# Fitting a helical minibinder to a phosphate transport regulator

This site on a phosphate transport regulator from Methanobacteriales poses a mixed chemical problem. Its helices carry many acidic side chains, which are costly to bury without polar partners, beside nonpolar surface bordered by lysines and arginine. A binder has to accommodate both.

Target sequence: MKNLFKRESKVEEYSKDHVETVYRCVNQLNVLMKHFYENDFESIEKTAQEIADLEHEADIIRRKMEIEFFNGAFLPFDREDRIILAEEVDSVADMTEETGFGICLSKINFPTIYKTDFMELTESVQNTVSALKKCIELLSEDLGQALDTAHEVESLEDVVDKIERKILRRLYEDYKKGEIDILTHIELKSTVLRIGNIADRAENASDRVPIIVAKRKG

Starting binder: RRRRKRRRYIRNIRYAIPEIRRAFRRIRRVWRSGGSGSRRRLRRLIIQLIYFLIALRRFIRRLLR

Modelled complex:
Amino acid sequence: MKNLFKRESKVEEYSKDHVETVYRCVNQLNVLMKHFYENDFESIEKTAQEIADLEHEADIIRRKMEIEFFNGAFLPFDREDRIILAEEVDSVADMTEETGFGICLSKINFPTIYKTDFMELTESVQNTVSALKKCIELLSEDLGQALDTAHEVESLEDVVDKIERKILRRLYEDYKKGEIDILTHIELKSTVLRIGNIADRAENASDRVPIIVAKRKG
Amino acid sequence: RRRRKRRRYIRNIRYAIPEIRRAFRRIRRVWRSGGSGSRRRLRRLIIQLIYFLIALRRFIRRLLR
């Protein structure tokens, strides 16, 4: 009993550190995007490496949580959901790193006409992951508020989906009009889809929270 | 992408349904036993069932969206 509470407390501390690090990955992607808007490829590569370092840091924290799970943190019934939650939260950082790396590889010049649209998209994704962070932090403090925040993540991802569709439609229309070439269309479309996928993975993680909360009620 | 999201919601529904069935069975068992403290245990189990139903409703709504 006493040893179980100590290990659970460690996992909750690591979980908060983990999601904070994941959120920092997303913040650095916004920085990378600003360099992309300016076509500053040297800064893009530097920032992509910073994201990779943060993703590595997040992975280290997740492995520390796995050690606590292996050593008996949480009852077996609850442990599975917590392992899955940690993996799903970690996948937000994975997708963020993949997005930054994809921009590095593309080597296209960013058309400034899309800056406002991409800023709106990245800000909406940042808001979604911020809500996920709050949701995860609340799991050890207030299950009711954690559940409410999980619903907020869902709503914010809907906003991301709307913005993504708007941008994808504009890119397609501009390509058909001959305003952007095929390479620019393909690479920007890929970037938009990857950015939106970050929020999708955040929603996927938040979907575990209602299950965790429900199990705790019995 | 839409197929991936649908698969996730279906998976979550499939996960929630057995938990709902388990909660019903536990409620029926406690109801039948009628032992000391069963009212408090029954209340907790009913609340848990409600929370699983809310989770299921969320996943179904997302699937049908």

All structures and binding effects described here come from computation, and none has been measured in a laboratory. Each variant is made from, and compared with, the best design so far, called the incumbent. Binder positions run to 65, and every higher number belongs to the target.

## Acidic patches and the nonpolar surface beside them

The first variant changes K to Q at position 5 and F to Y at position 59. K5, on the binder's first helix, forms salt bridges with target E157 and D200, while F59, on the second, rests against D207 and I211. Predicted affinity falls sharply. Q5 keeps its partners through neutral hydrogen bonds, and Y59 bonds to the backbone of D207 but leaves I211. Either lost charge pairing or lost nonpolar contact could be responsible.

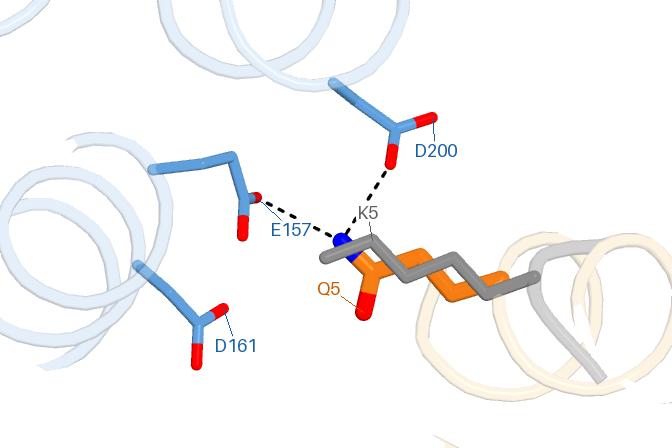
K (gray) to Q (orange) at position 5, with target E157, D161 and D200 in blue. In every panel, a dashed line is a polar contact in that particular model; only those that persist from model to model count as bonds in the text.

Next come R to S at position 8 and Y to D at position 51. R8 pairs with target D200 and hydrogen-bonds to N204, and Y51 lies against L147, V213, A214 and K217. The variant ranks far worse, and the calculation cannot place it reliably. Serine lacks arginine's reach and charge, and aspartate probably suits a largely nonpolar patch poorly.

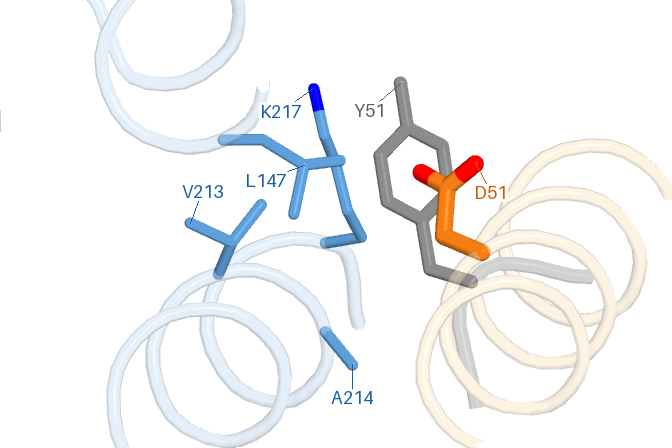
Y to D at position 51, overlaid on the earlier pose, with target L147, V213, A214 and K217.

Another variant combines Y to E at position 15 with R to E at position 41. Y15 hydrogen-bonds to target D81 and K215 and touches I211, whereas R41 has no steady partner. Predicted affinity is about unchanged, and the starting design stays. E41 remains unengaged, but E15 pairs with target R208 and binder E19 with K215, perhaps offsetting the loss of the ring.

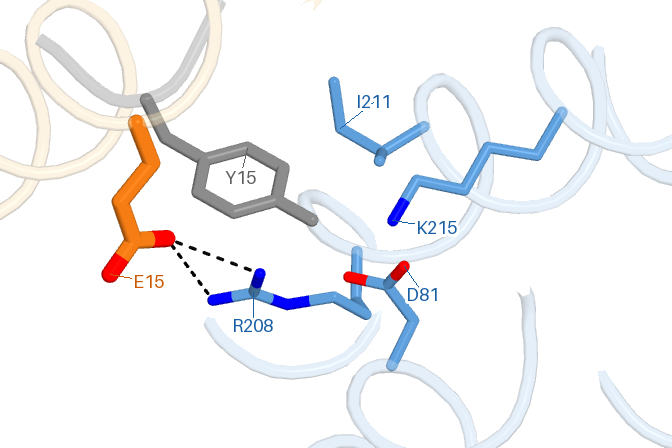
Y to E at position 15, with target D81, R208, I211 and K215.

Y to E at position 15 now accompanies R to A at position 11, where the arginine pairs with target E88, bonds to N204 and sits near the like-charged R208. The ranking holds roughly level, and neither substitution is kept. A11 makes no steady contact, while E15 pairs with R208 but lies near acidic D81. Gains and losses may cancel.

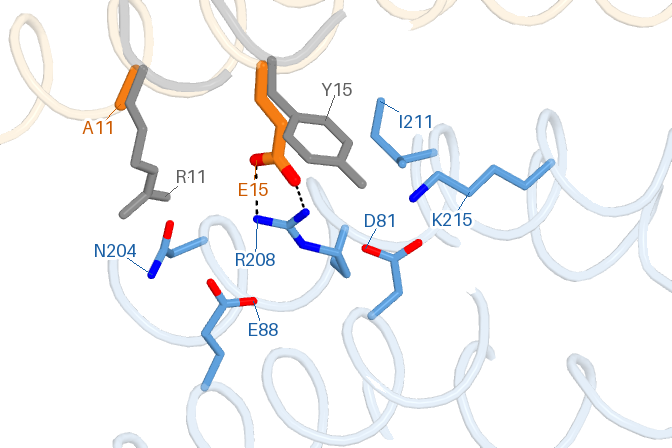
Y to E at position 15 and R to A at position 11, with target D81, E88, N204, R208, I211 and K215.

Farther along the first helix come A to V at position 16 and E to Y at position 19. A16 has no regular target contact, and E19 leans on target F77. The modelled interaction gets stronger, making this variant the incumbent. V16 reaches I211, while Y19 lies against F77 and K215 and hydrogen-bonds to the lysine. Both plausibly cover more nonpolar surface, though their contributions cannot be separated.

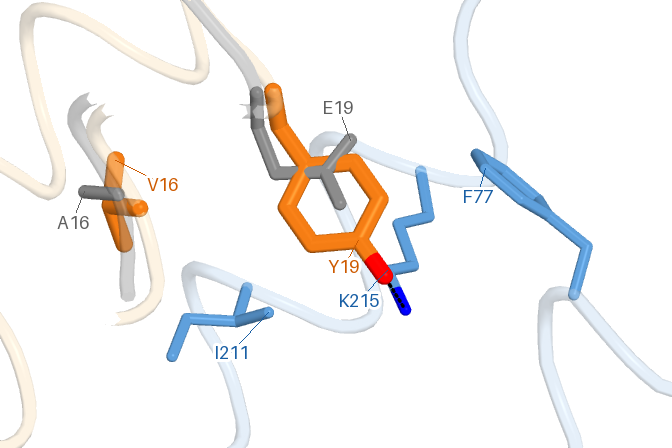
E to Y at position 19 and A to V at position 16, with target F77, I211 and K215.

## The binder's arginines and aromatic rings

The next substitutions are R to N at position 8 and R to Y at position 62. In the incumbent, R8 pairs with target D200, E203 and D207, and R62 with E154, E157, D158 and E203. The calculation strongly disfavors this variant. N8 only grazes N204, and Y62 hydrogen-bonds to E203 and D207. Neutral groups seem poor replacements for positive charge among so many carboxylates.

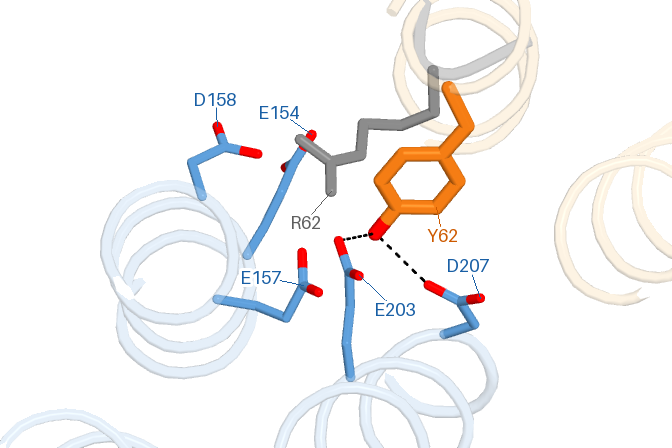
R to Y at position 62, with target E154, E157, D158, E203 and D207.

R to K at position 1 is paired with Y to R at position 51. R1, in the binder's opening loop, engages target E157, E164 and the G196 backbone, and Y51 covers the patch around V213. Predicted affinity decreases greatly, and no dependable arrangement emerges. Since lysine preserves the charge at position 1, the lost ring is the likelier cause.

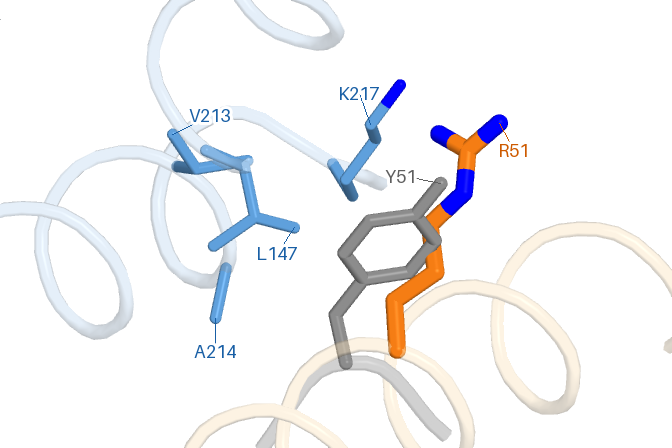
Y to R at position 51, overlaid on the earlier pose, with target L147, V213, A214 and K217.

Y to E at position 15 returns, with F to Y at position 52. Y15 currently contacts target E80, D81, I211 and K215, and F52 rests against A214 and K215. This variant ranks much worse. E15 again pairs with R208 near D81, and Y52 keeps the old ring's partners, so the contacts do not readily explain the drop. The added hydroxyl may be costly, or Y15 may matter more beside V16 and Y19.

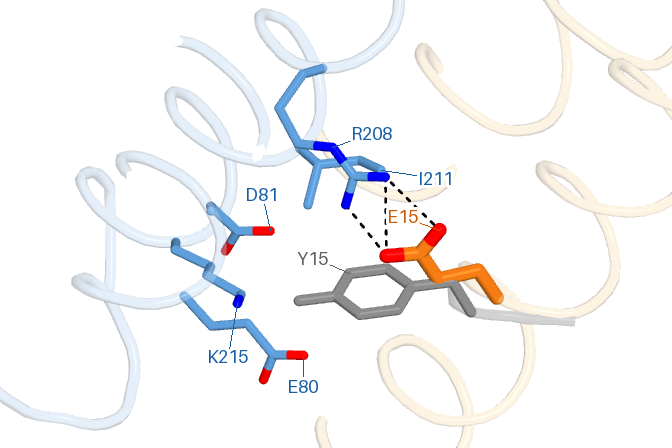
Y to E at position 15, with target E80, D81, R208, I211 and K215.

Two neighbors change together, Y to V at position 51 and F to Q at position 52. Between them, the rings cover target L147, V213, A214, K215 and K217. The modelled interaction gets far weaker, leaving the binder's placement uncertain. Valine is nonpolar but small and glutamine is polar, so together they probably cover this surface poorly.

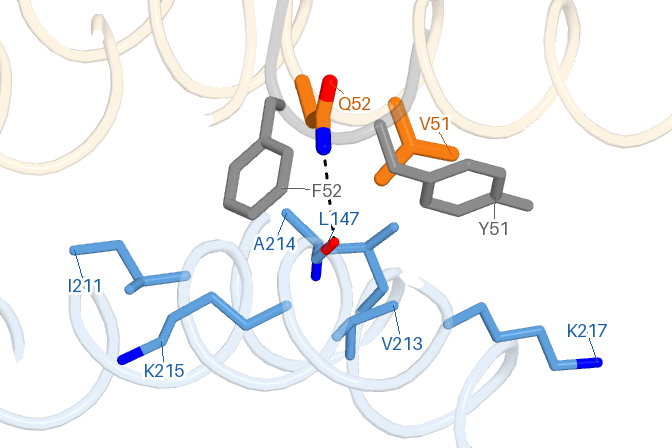
Y to V at position 51 and F to Q at position 52, with target L147, I211, V213, A214, K215 and K217.

## Around target N204, D207 and P210

The following variant makes N to L at position 12 and R to Q at position 22. N12 hydrogen-bonds to target R208, and R22 touches F77. Predicted affinity rises, and both substitutions join V16 and Y19 in the incumbent. L12 settles against D207, Q22 has no steady partner, and binder Y9 gains a hydrogen bond to D207 as nearby salt bridges rearrange. Leucine may improve the local fit, though the change at position 22 could also contribute.

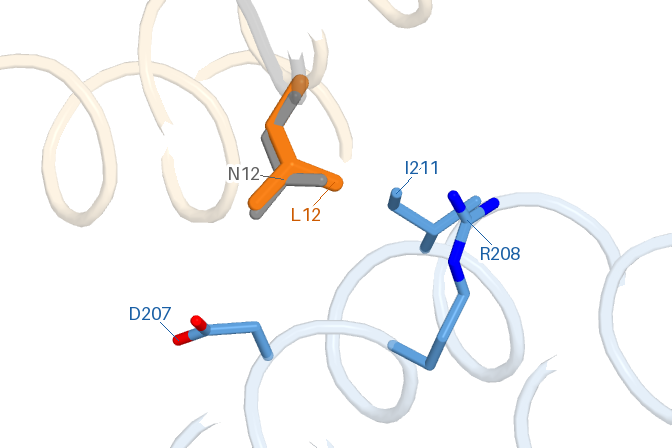
N to L at position 12, with target D207, R208 and I211.

Then come K to E at position 5 and L to P at position 12. K5 now pairs with target D200 and E203 and bonds to N204, while L12 contacts D207. The variant is heavily disfavored by the calculation, which finds no trustworthy placement. Glutamate would face like charges and proline tends to disrupt helices, so either could explain the result.

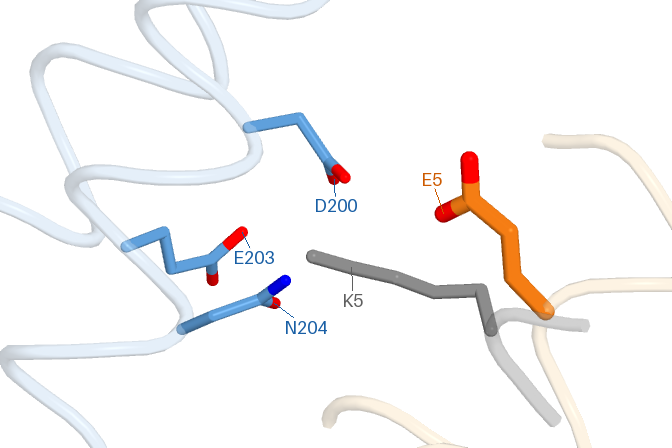
K to E at position 5, overlaid on the earlier pose, with target D200, E203 and N204.

L to Q at position 12 is combined with A to F at position 55. L12 sits against target D207, and A55 against P210. Predicted affinity falls steeply. Q12 hydrogen-bonds to R208, as asparagine did, and F55 touches P210 and I211, while binder R8 trades D207 for D200. The bulky ring may disturb a close fit, or leucine's contact may be missed.

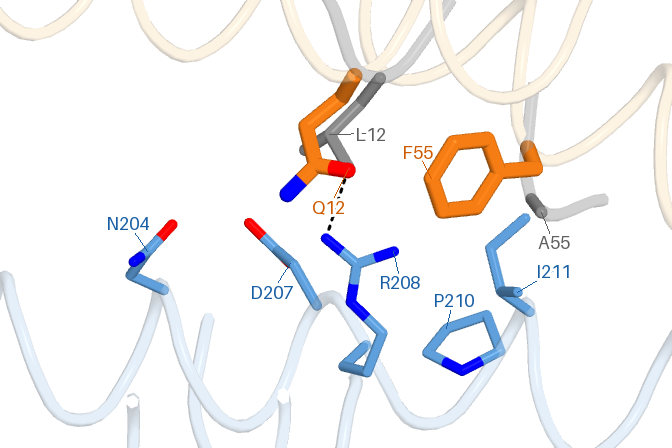
L to Q at position 12 and A to F at position 55, with target N204, D207, R208, P210 and I211.

Another pairing is L to H at position 12 and I to W at position 54. The leucine meets target D207, and the isoleucine only brushes H151. The variant ranks worse. H12 still touches D207, W54 finds no steady partner, and binder A55 loses P210. Simply touching D207 may not be enough, or tryptophan may shift the second helix.

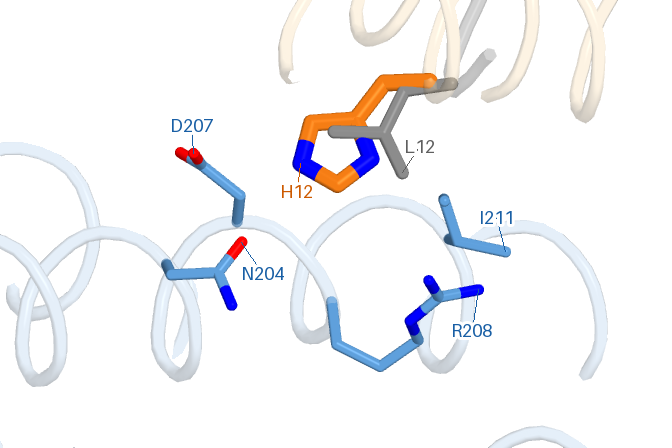
L to H at position 12, with target N204, D207, R208 and I211.

R to Y at position 8 arrives with A to K at position 55. R8 now pairs with target E88 and D207 and hydrogen-bonds to N204, while A55 adjoins P210. The modelled interaction gets much weaker, with no reliable geometry to inspect. Tyrosine cannot form salt bridges, and lysine may be too large and polar beside P210.

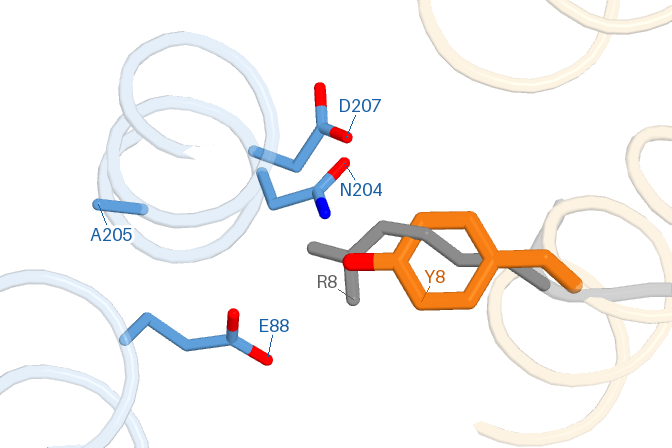
R to Y at position 8, overlaid on the earlier pose, with target E88, N204, A205 and D207.

R to L at position 8 and Y to M at position 51 replace the arginine facing target E88, N204 and D207 and the ring over the V213 patch. Predicted affinity decreases sharply, and the placement is again uncertain. Leucine offers neither charge nor side-chain hydrogen bonds, and flexible methionine may be an inadequate stand-in for a flat ring.

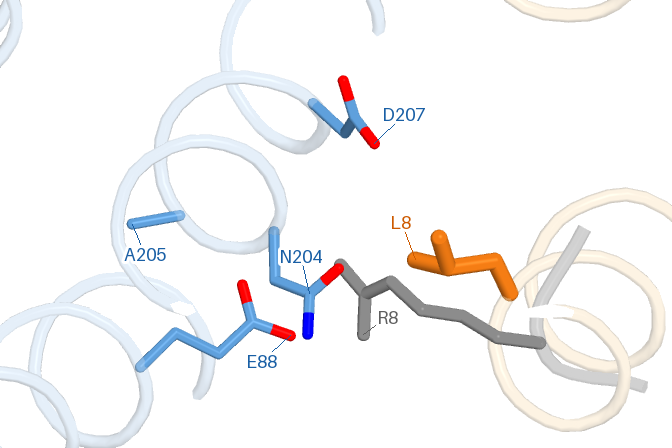
R to L at position 8, with target E88, N204, A205 and D207.

## The interface as a whole

The best design carries V16, Y19, L12 and Q22, and it ranks far better than the start.

Final binder: RRRRKRRRYIRLIRYVIPYIRQAFRRIRRVWRSGGSGSRRRLRRLIIQLIYFLIALRRFIRRLLR

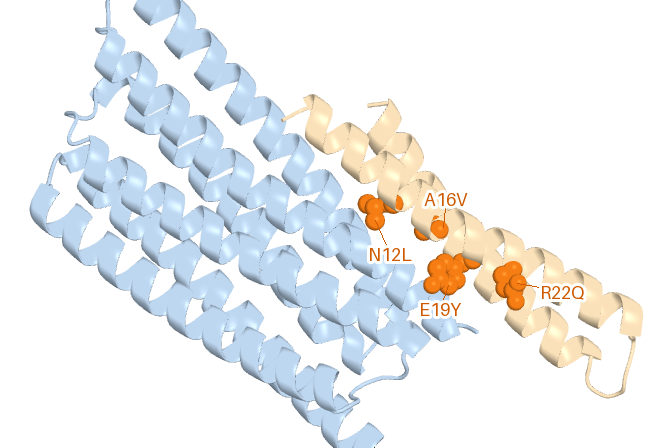
The final complex, with the target pale blue, the binder pale orange and side chains that differ from the start as orange spheres.

The predictions favor long, positive side chains facing the target's acids: binder K5 near D200 and E203, R8 near E88 and D207, and R62 among E154, E157, D158 and E203. Binder R58, R61 and R65 extend this network, although no variant tests them.

On the nonpolar surface, the predictions favor rings at binder positions 51, 52 and 59, with a small residue at 55. On the first helix, they favor nonpolar side chains at 12 and 16 and a tyrosine at 19 that meets target F77 and K215. Binder R11 appears replaceable, and the evidence for Y15 is mixed.

Because substitutions always come in pairs, each positional preference is an inference. With that caution, the predictions argue against neutralizing or reversing the charges at 5, 8 and 62, removing the ring at 51, crowding position 55, or putting proline into the first helix.